The target was an HNH domain-containing protein from a Caulobacteraceae bacterium, and the sequence used may represent just one domain of it.

Target sequence: MSNKQRIVKALREQVWLTWMGKVYEAKCQTRWCKNIISVTNFQCGHNIPESKGGATTLGNLVPICNSCNASMSNTYTFDQWNKLHAPQDFRCCTLQ

Starting binder, a 64-residue minibinder: SVADFMRLLAPLMWQIVRDWRRQNGLQPQPRPQNQDEEWDDYDRAAQDPRVRAAYRRLFREVLQ

The site on the target combined a helical face, bearing Lys9, Glu13, Gln14 and Leu17, with loops that presented Lys22, Val23, Tyr24, Val39, Thr40 and Asn41, and a strand carrying Glu25. The binder's first helix lay against Leu17, its second ran from Lys9 to Thr40, and its third covered Tyr24. Every structure and binding outcome here was computed, not measured. Each design was built on the best one so far, the baseline.

For the first design, R52Y/F59Y, the predicted outcome was a loss of affinity. In the binder's third helix, Arg52 had rested on target Tyr24, while Phe59 sat among target Lys22, Val23, Tyr24 and Val39. A hydroxyl may have been unwelcome in that largely nonpolar spot, but the variant could not be placed reliably, and neither mutation could be blamed alone.

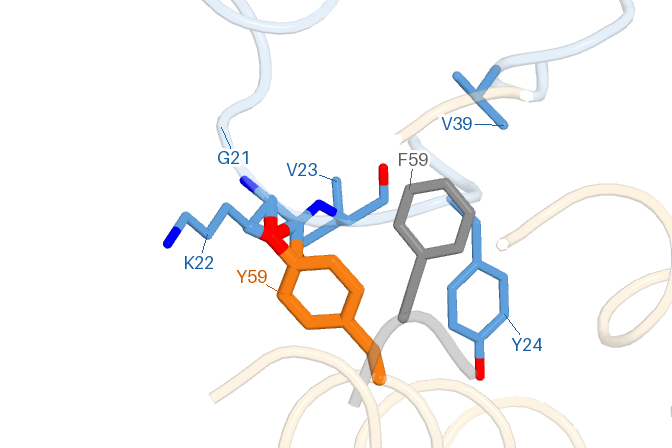
F59Y, with the old side chain in gray, the new in orange, and target Lys22, Val23, Tyr24 and Val39 in blue. In every panel, a dashed line is a polar contact in that particular model; the text counts only contacts that most of the models share.

Against the baseline, Y55H lost on predicted affinity. Binder Tyr55, also in the third helix, had leaned on target Tyr24. Histidine's smaller, more polar ring probably made a poorer partner, although no dependable complex emerged to confirm it.

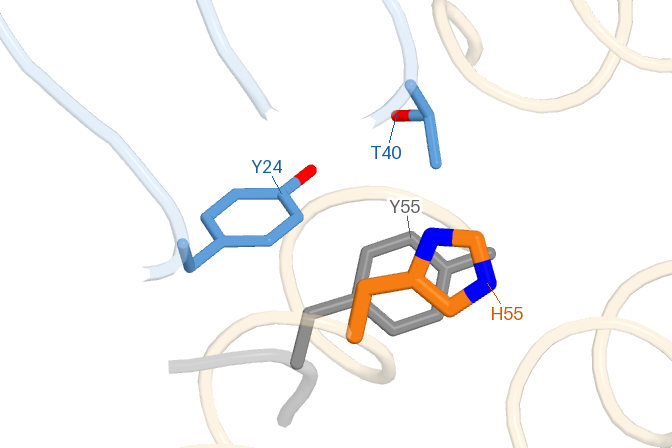
Y55H beside target Tyr24 and Thr40.

With L63A in place, the binder was predicted to bind better. Leu63, at the end of the third helix, had only grazed target Lys22. Alanine settled against that lysine, while binder Phe59 lost touch with it. Perhaps the shorter side chain allowed a closer approach. This design became the baseline.

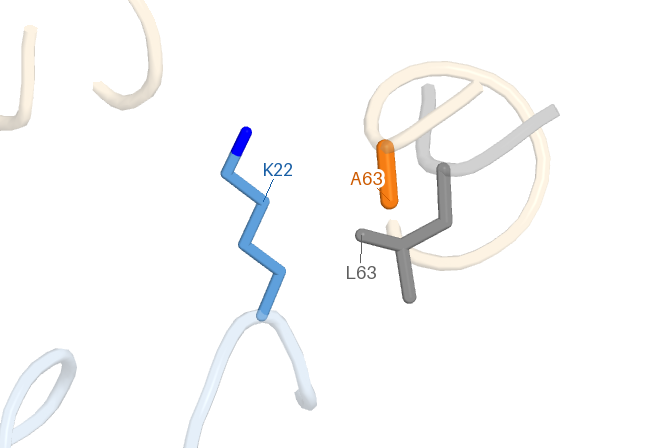
L63A beside target Lys22.

With D43Q/R56E included, the binder was expected to underperform the baseline badly. Asp43, in the second helix, had hydrogen-bonded to target Thr40 and touched Asn41; glutamine bonded to the Thr40 backbone and left Asn41. In the third helix, Arg56's salt bridge to target Glu25 gave way to two neighboring negative charges. Repulsion was a plausible cause, though it was not tested separately.

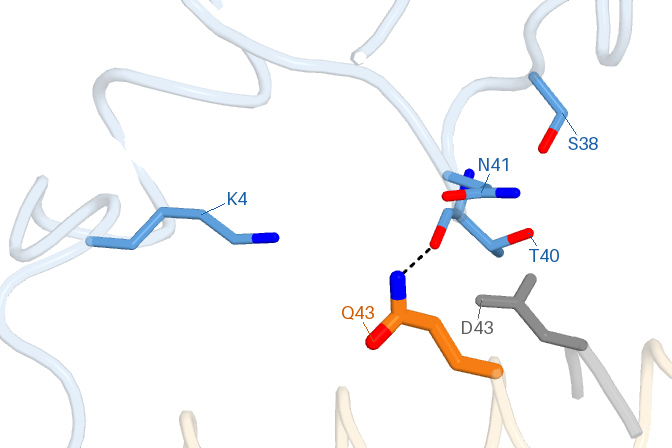
D43Q near target Lys4, Ser38, Thr40 and Asn41.

Modelled binding with F5M/D43H worsened sharply. The binder gave up a first-helix ring that had lain against target Leu17 and Lys22, along with the aspartate bonded to target Thr40. The resulting complex was too uncertain to show what either replacement did.

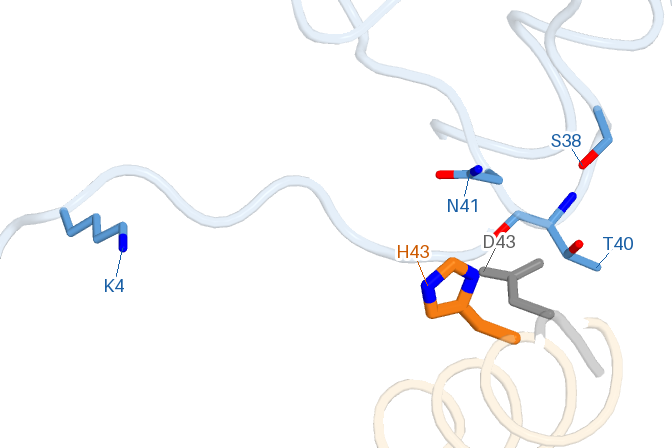
D43H near target Lys4, Ser38, Thr40 and Asn41.

For F59M, predicted affinity fell steeply, and no convincing binding mode remained. Binder Phe59 had nestled against target Val23, Tyr24 and Val39. Since methionine is also hydrophobic, this single mutation suggested that the patch needed the shape of a flat, rigid ring as well as its greasiness.

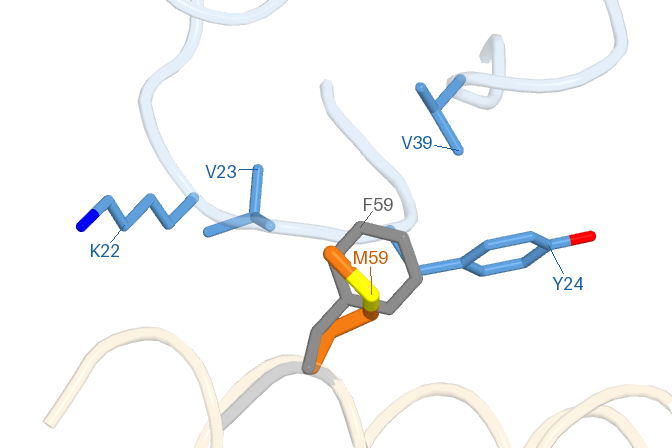
F59M laid onto the earlier pose, with target Lys22, Val23, Tyr24 and Val39.

For D40G/F59D, the predicted outcome was a large loss of affinity. Binder Asp40 had merely brushed target Ser2 and Lys4, but glycine could have loosened the second helix. Aspartate at position 59 offered a charge where a ring had met the target's valines. Either could have hurt, and there was no trustworthy structure to consult.

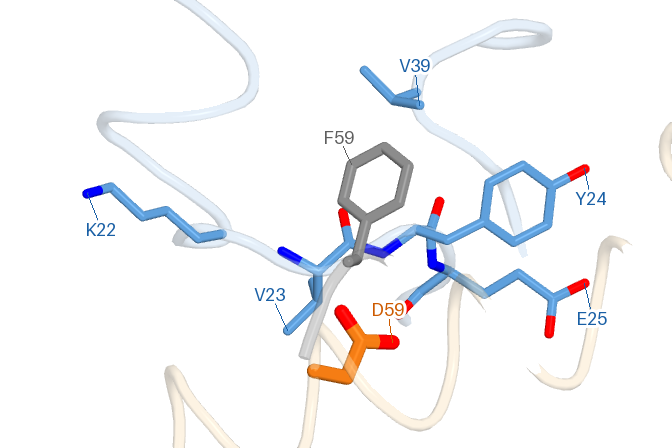
F59D laid onto the earlier pose, with target Val23, Tyr24, Glu25 and Val39.

Against the baseline, L9V/A10R won on predicted affinity by a wide margin. Neither first-helix position had kept a steady contact with the target. Val9 still had none, but Arg10 reached target Glu13 and formed a salt bridge. The second helix adjusted too: Gln35 gained a hydrogen bond to target Glu13 and Asp36 one to the Lys9 backbone, while Trp39 and Asp43 each lost an interaction with target Thr40. The new charge pair was the likeliest explanation, though valine may have contributed. Both mutations joined L63A in the baseline.

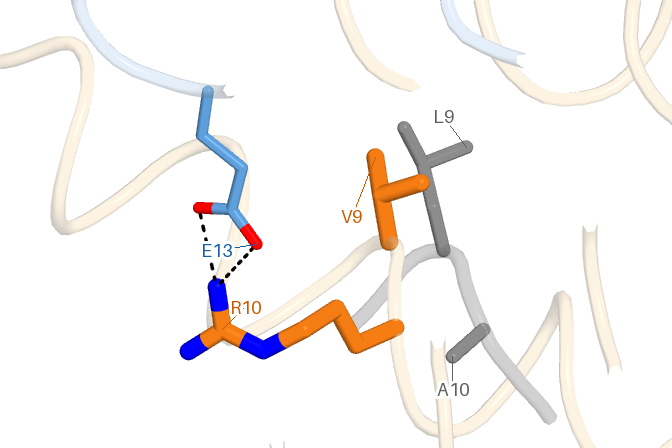
L9V/A10R with target Glu13.

With R18N/D41E in place, the binder was expected to bind better. Neither position held a steady target contact before or after. Elsewhere, binder Asp36 took over from Asp40 in a salt bridge with target Lys9, binder Val2 met target Gln14, and the recent hydrogen bonds from Gln35 and Asp36 disappeared. These shifts did not clearly explain the gain. Both mutations were carried forward.

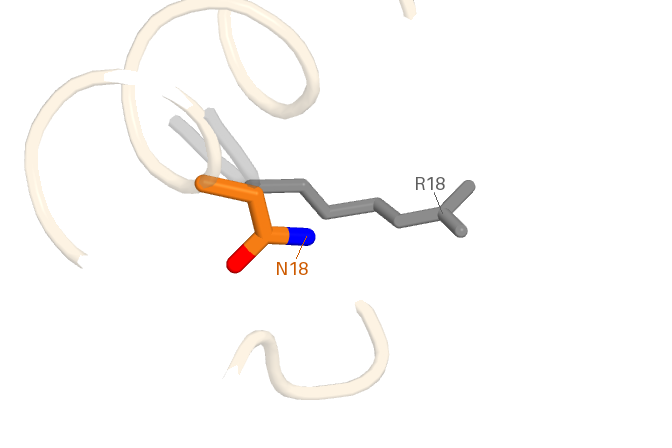
R18N, with no target residue close enough to draw.

With R56A included, the binder was predicted to track the baseline closely. Alanine gave up the salt bridge to target Glu25 and touched Tyr24 instead, while binder Asp36 lost its hold on target Lys9. The Glu25 pairing thus seemed dispensable, as exposed salt bridges often are, because water competes for both charges. The baseline kept Arg56.

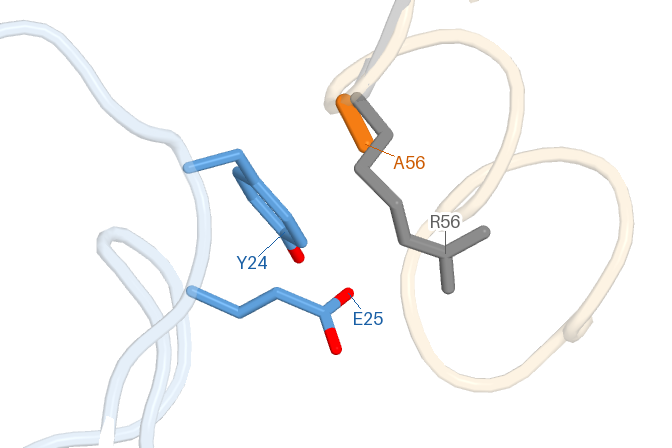
R56A beside target Tyr24 and Glu25.

Computed binding with D36S/D43N worsened. Binder Asp36 had paired with both Arg6 and Lys9 of the target, and serine engaged neither. Asn43 made hydrogen bonds to target Thr40, which Asp43 by now scarcely reached. Those bonds may have been too little compensation for the lost charge pairs.

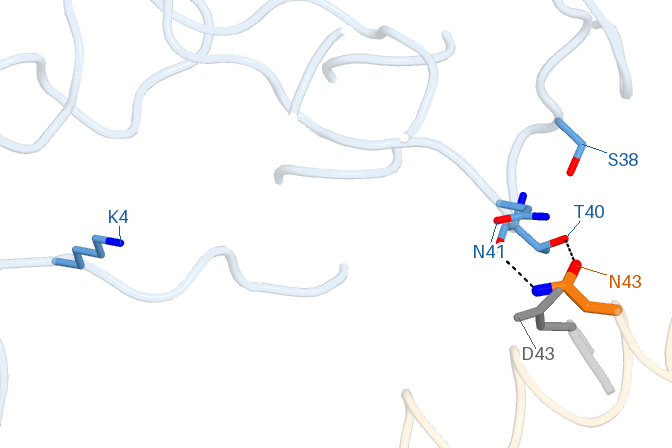
D43N near target Lys4, Ser38, Thr40 and Asn41.

For V2N/W39Y, predicted affinity stayed about level. In the first helix, Asn2 kept valine's contact with target Leu17 but not Gln14. In the second, Tyr39 covered target Lys9, Glu13 and Thr40 as tryptophan had, losing Val39 but hydrogen-bonding to Glu13. Another large aromatic apparently could do much the same job. Neither mutation was retained.

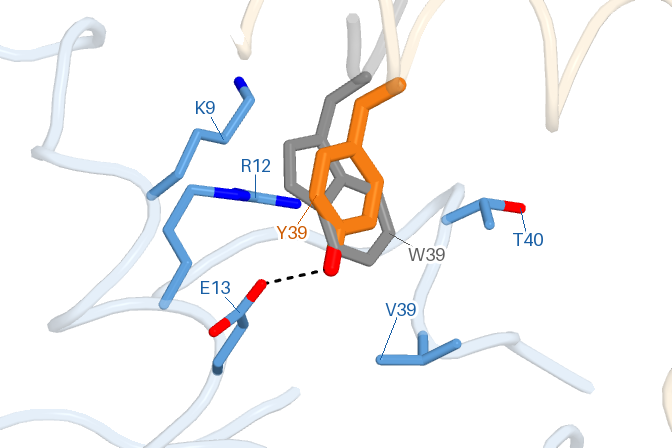
W39Y among target Lys9, Arg12, Glu13, Val39 and Thr40.

For D36F/Y55A, the computed outcome was a severe loss of affinity. Phenylalanine at binder position 36 abandoned the salt bridges to target Arg6 and Lys9 and found no stable partner. Ala55 still touched target Tyr24 but no longer reached Thr40. Removing a charge from one helix and a broad ring from another probably weakened two parts of the interface together.

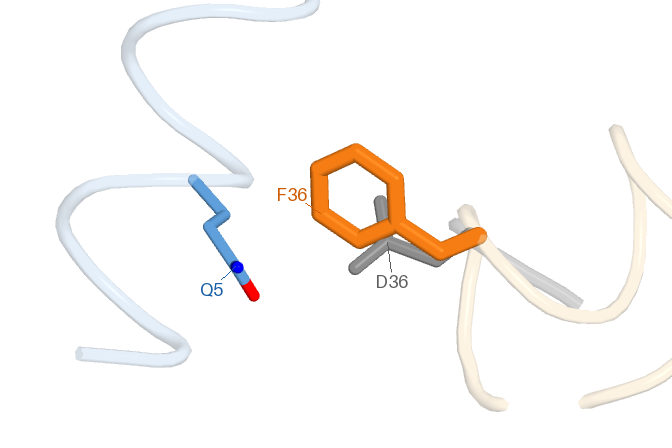
D36F near target Gln5, with the old binder laid onto the new pose.

Against the baseline, Q35S/A63W lost heavily on predicted affinity. Ser35 still touched target Lys9 and Trp63 still touched Lys22, so those contacts explained little, although binder Tyr55 slipped off target Thr40. Since alanine had already beaten leucine at position 63, excess bulk there was a reasonable but unproven suspect.

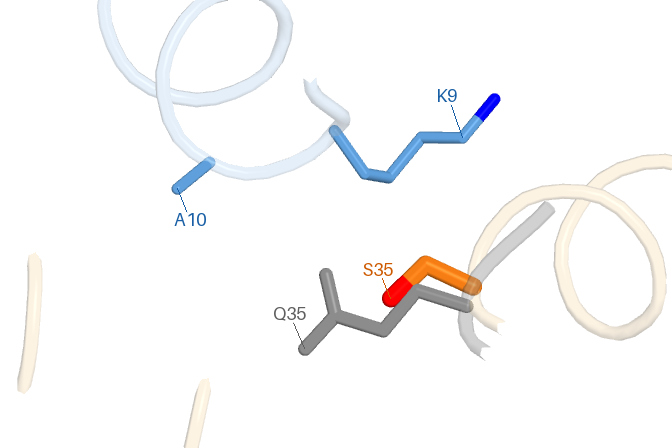
Q35S beside target Lys9 and Ala10.

With Q35I/R52V in place, the binder was modelled as binding far worse. Gln35 had rested on target Lys9, whereas isoleucine only skimmed Arg6 and Glu13, and neighboring binder Asp36 lost its salt bridge to Lys9. Val52 kept arginine's contact with target Tyr24. Both replacements branch close to the backbone, which helices tend to disfavor, so the cost could have arisen at either site.

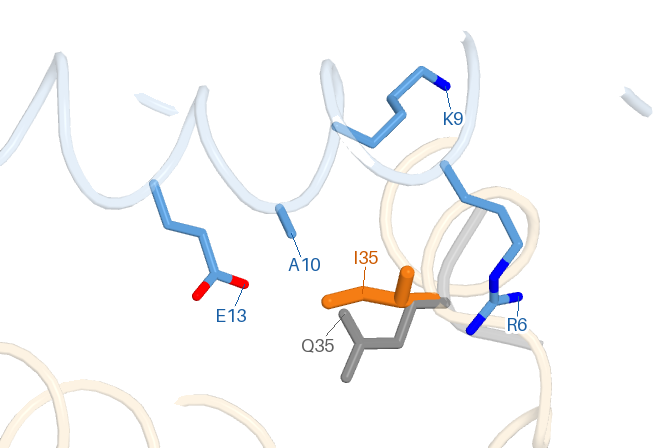
Q35I near target Arg6, Lys9, Ala10 and Glu13.

With Q35E/Y55F included, the binder was expected to roughly match the baseline. Glu35 lay against target Lys9 as glutamine had, and Phe55 preserved the contacts with target Tyr24 and Thr40. The ring at position 55 therefore seemed to matter more than its hydroxyl. The baseline stayed as it was.

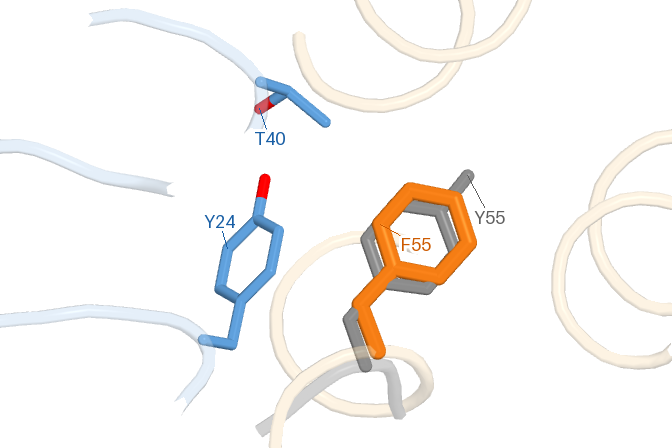
Y55F beside target Tyr24 and Thr40.

Predicted binding with M6R/F59I worsened greatly. Met6, in the first helix, had lain across target Glu13 and Leu17, so arginine put a charge at a partly nonpolar contact. Isoleucine removed the ring that had faced target Val23, Tyr24 and Val39. The binder's placement was unreliable, and the two effects could not be separated.

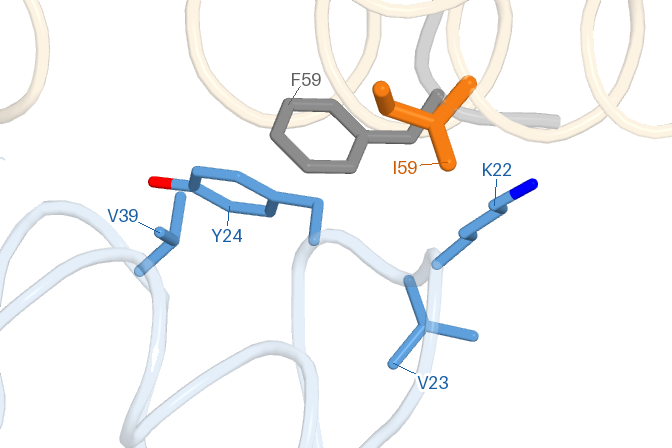
F59I laid onto the earlier pose, with target Lys22, Val23, Tyr24 and Val39.

The best design of the series thus carried L9V/A10R/R18N/D41E/L63A. It ranked far above the start in predicted binding, and its interface was modelled with confidence.

Final sequence: SVADFMRLVRPLMWQIVNDWRRQNGLQPQPRPQNQDEEWDEYDRAAQDPRVRAAYRRLFREVAQ

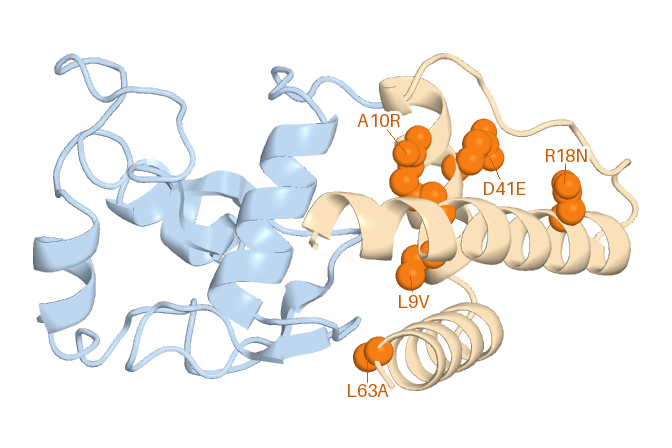
The whole final complex, with the target in pale blue, the binder in pale orange, and side chains that differ from the start as orange spheres.

What did this target want from a binder? At the loops around target Tyr24, the predictions favored phenylalanine at binder position 59, tyrosine or phenylalanine at 55, and a small alanine at 63 beside target Lys22. Along the helical face, they favored designs with complementary charges: binder Arg10 against target Glu13, and binder Asp36 against target Arg6 and Lys9. A large aromatic at 39 and glutamine or glutamate at 35 suited the same region. Binder Phe5 and Met6 covered target Leu17, and Arg52 flanked target Tyr24, though none was changed alone; Val2 and Arg56 appeared more forgiving. The predictions argued against any tested replacement of Phe59, against histidine at 55 and, less certainly because the mutations came in pairs, against alanine at 55, bulk at 63, an uncharged residue at 36, or a negative charge facing target Glu25.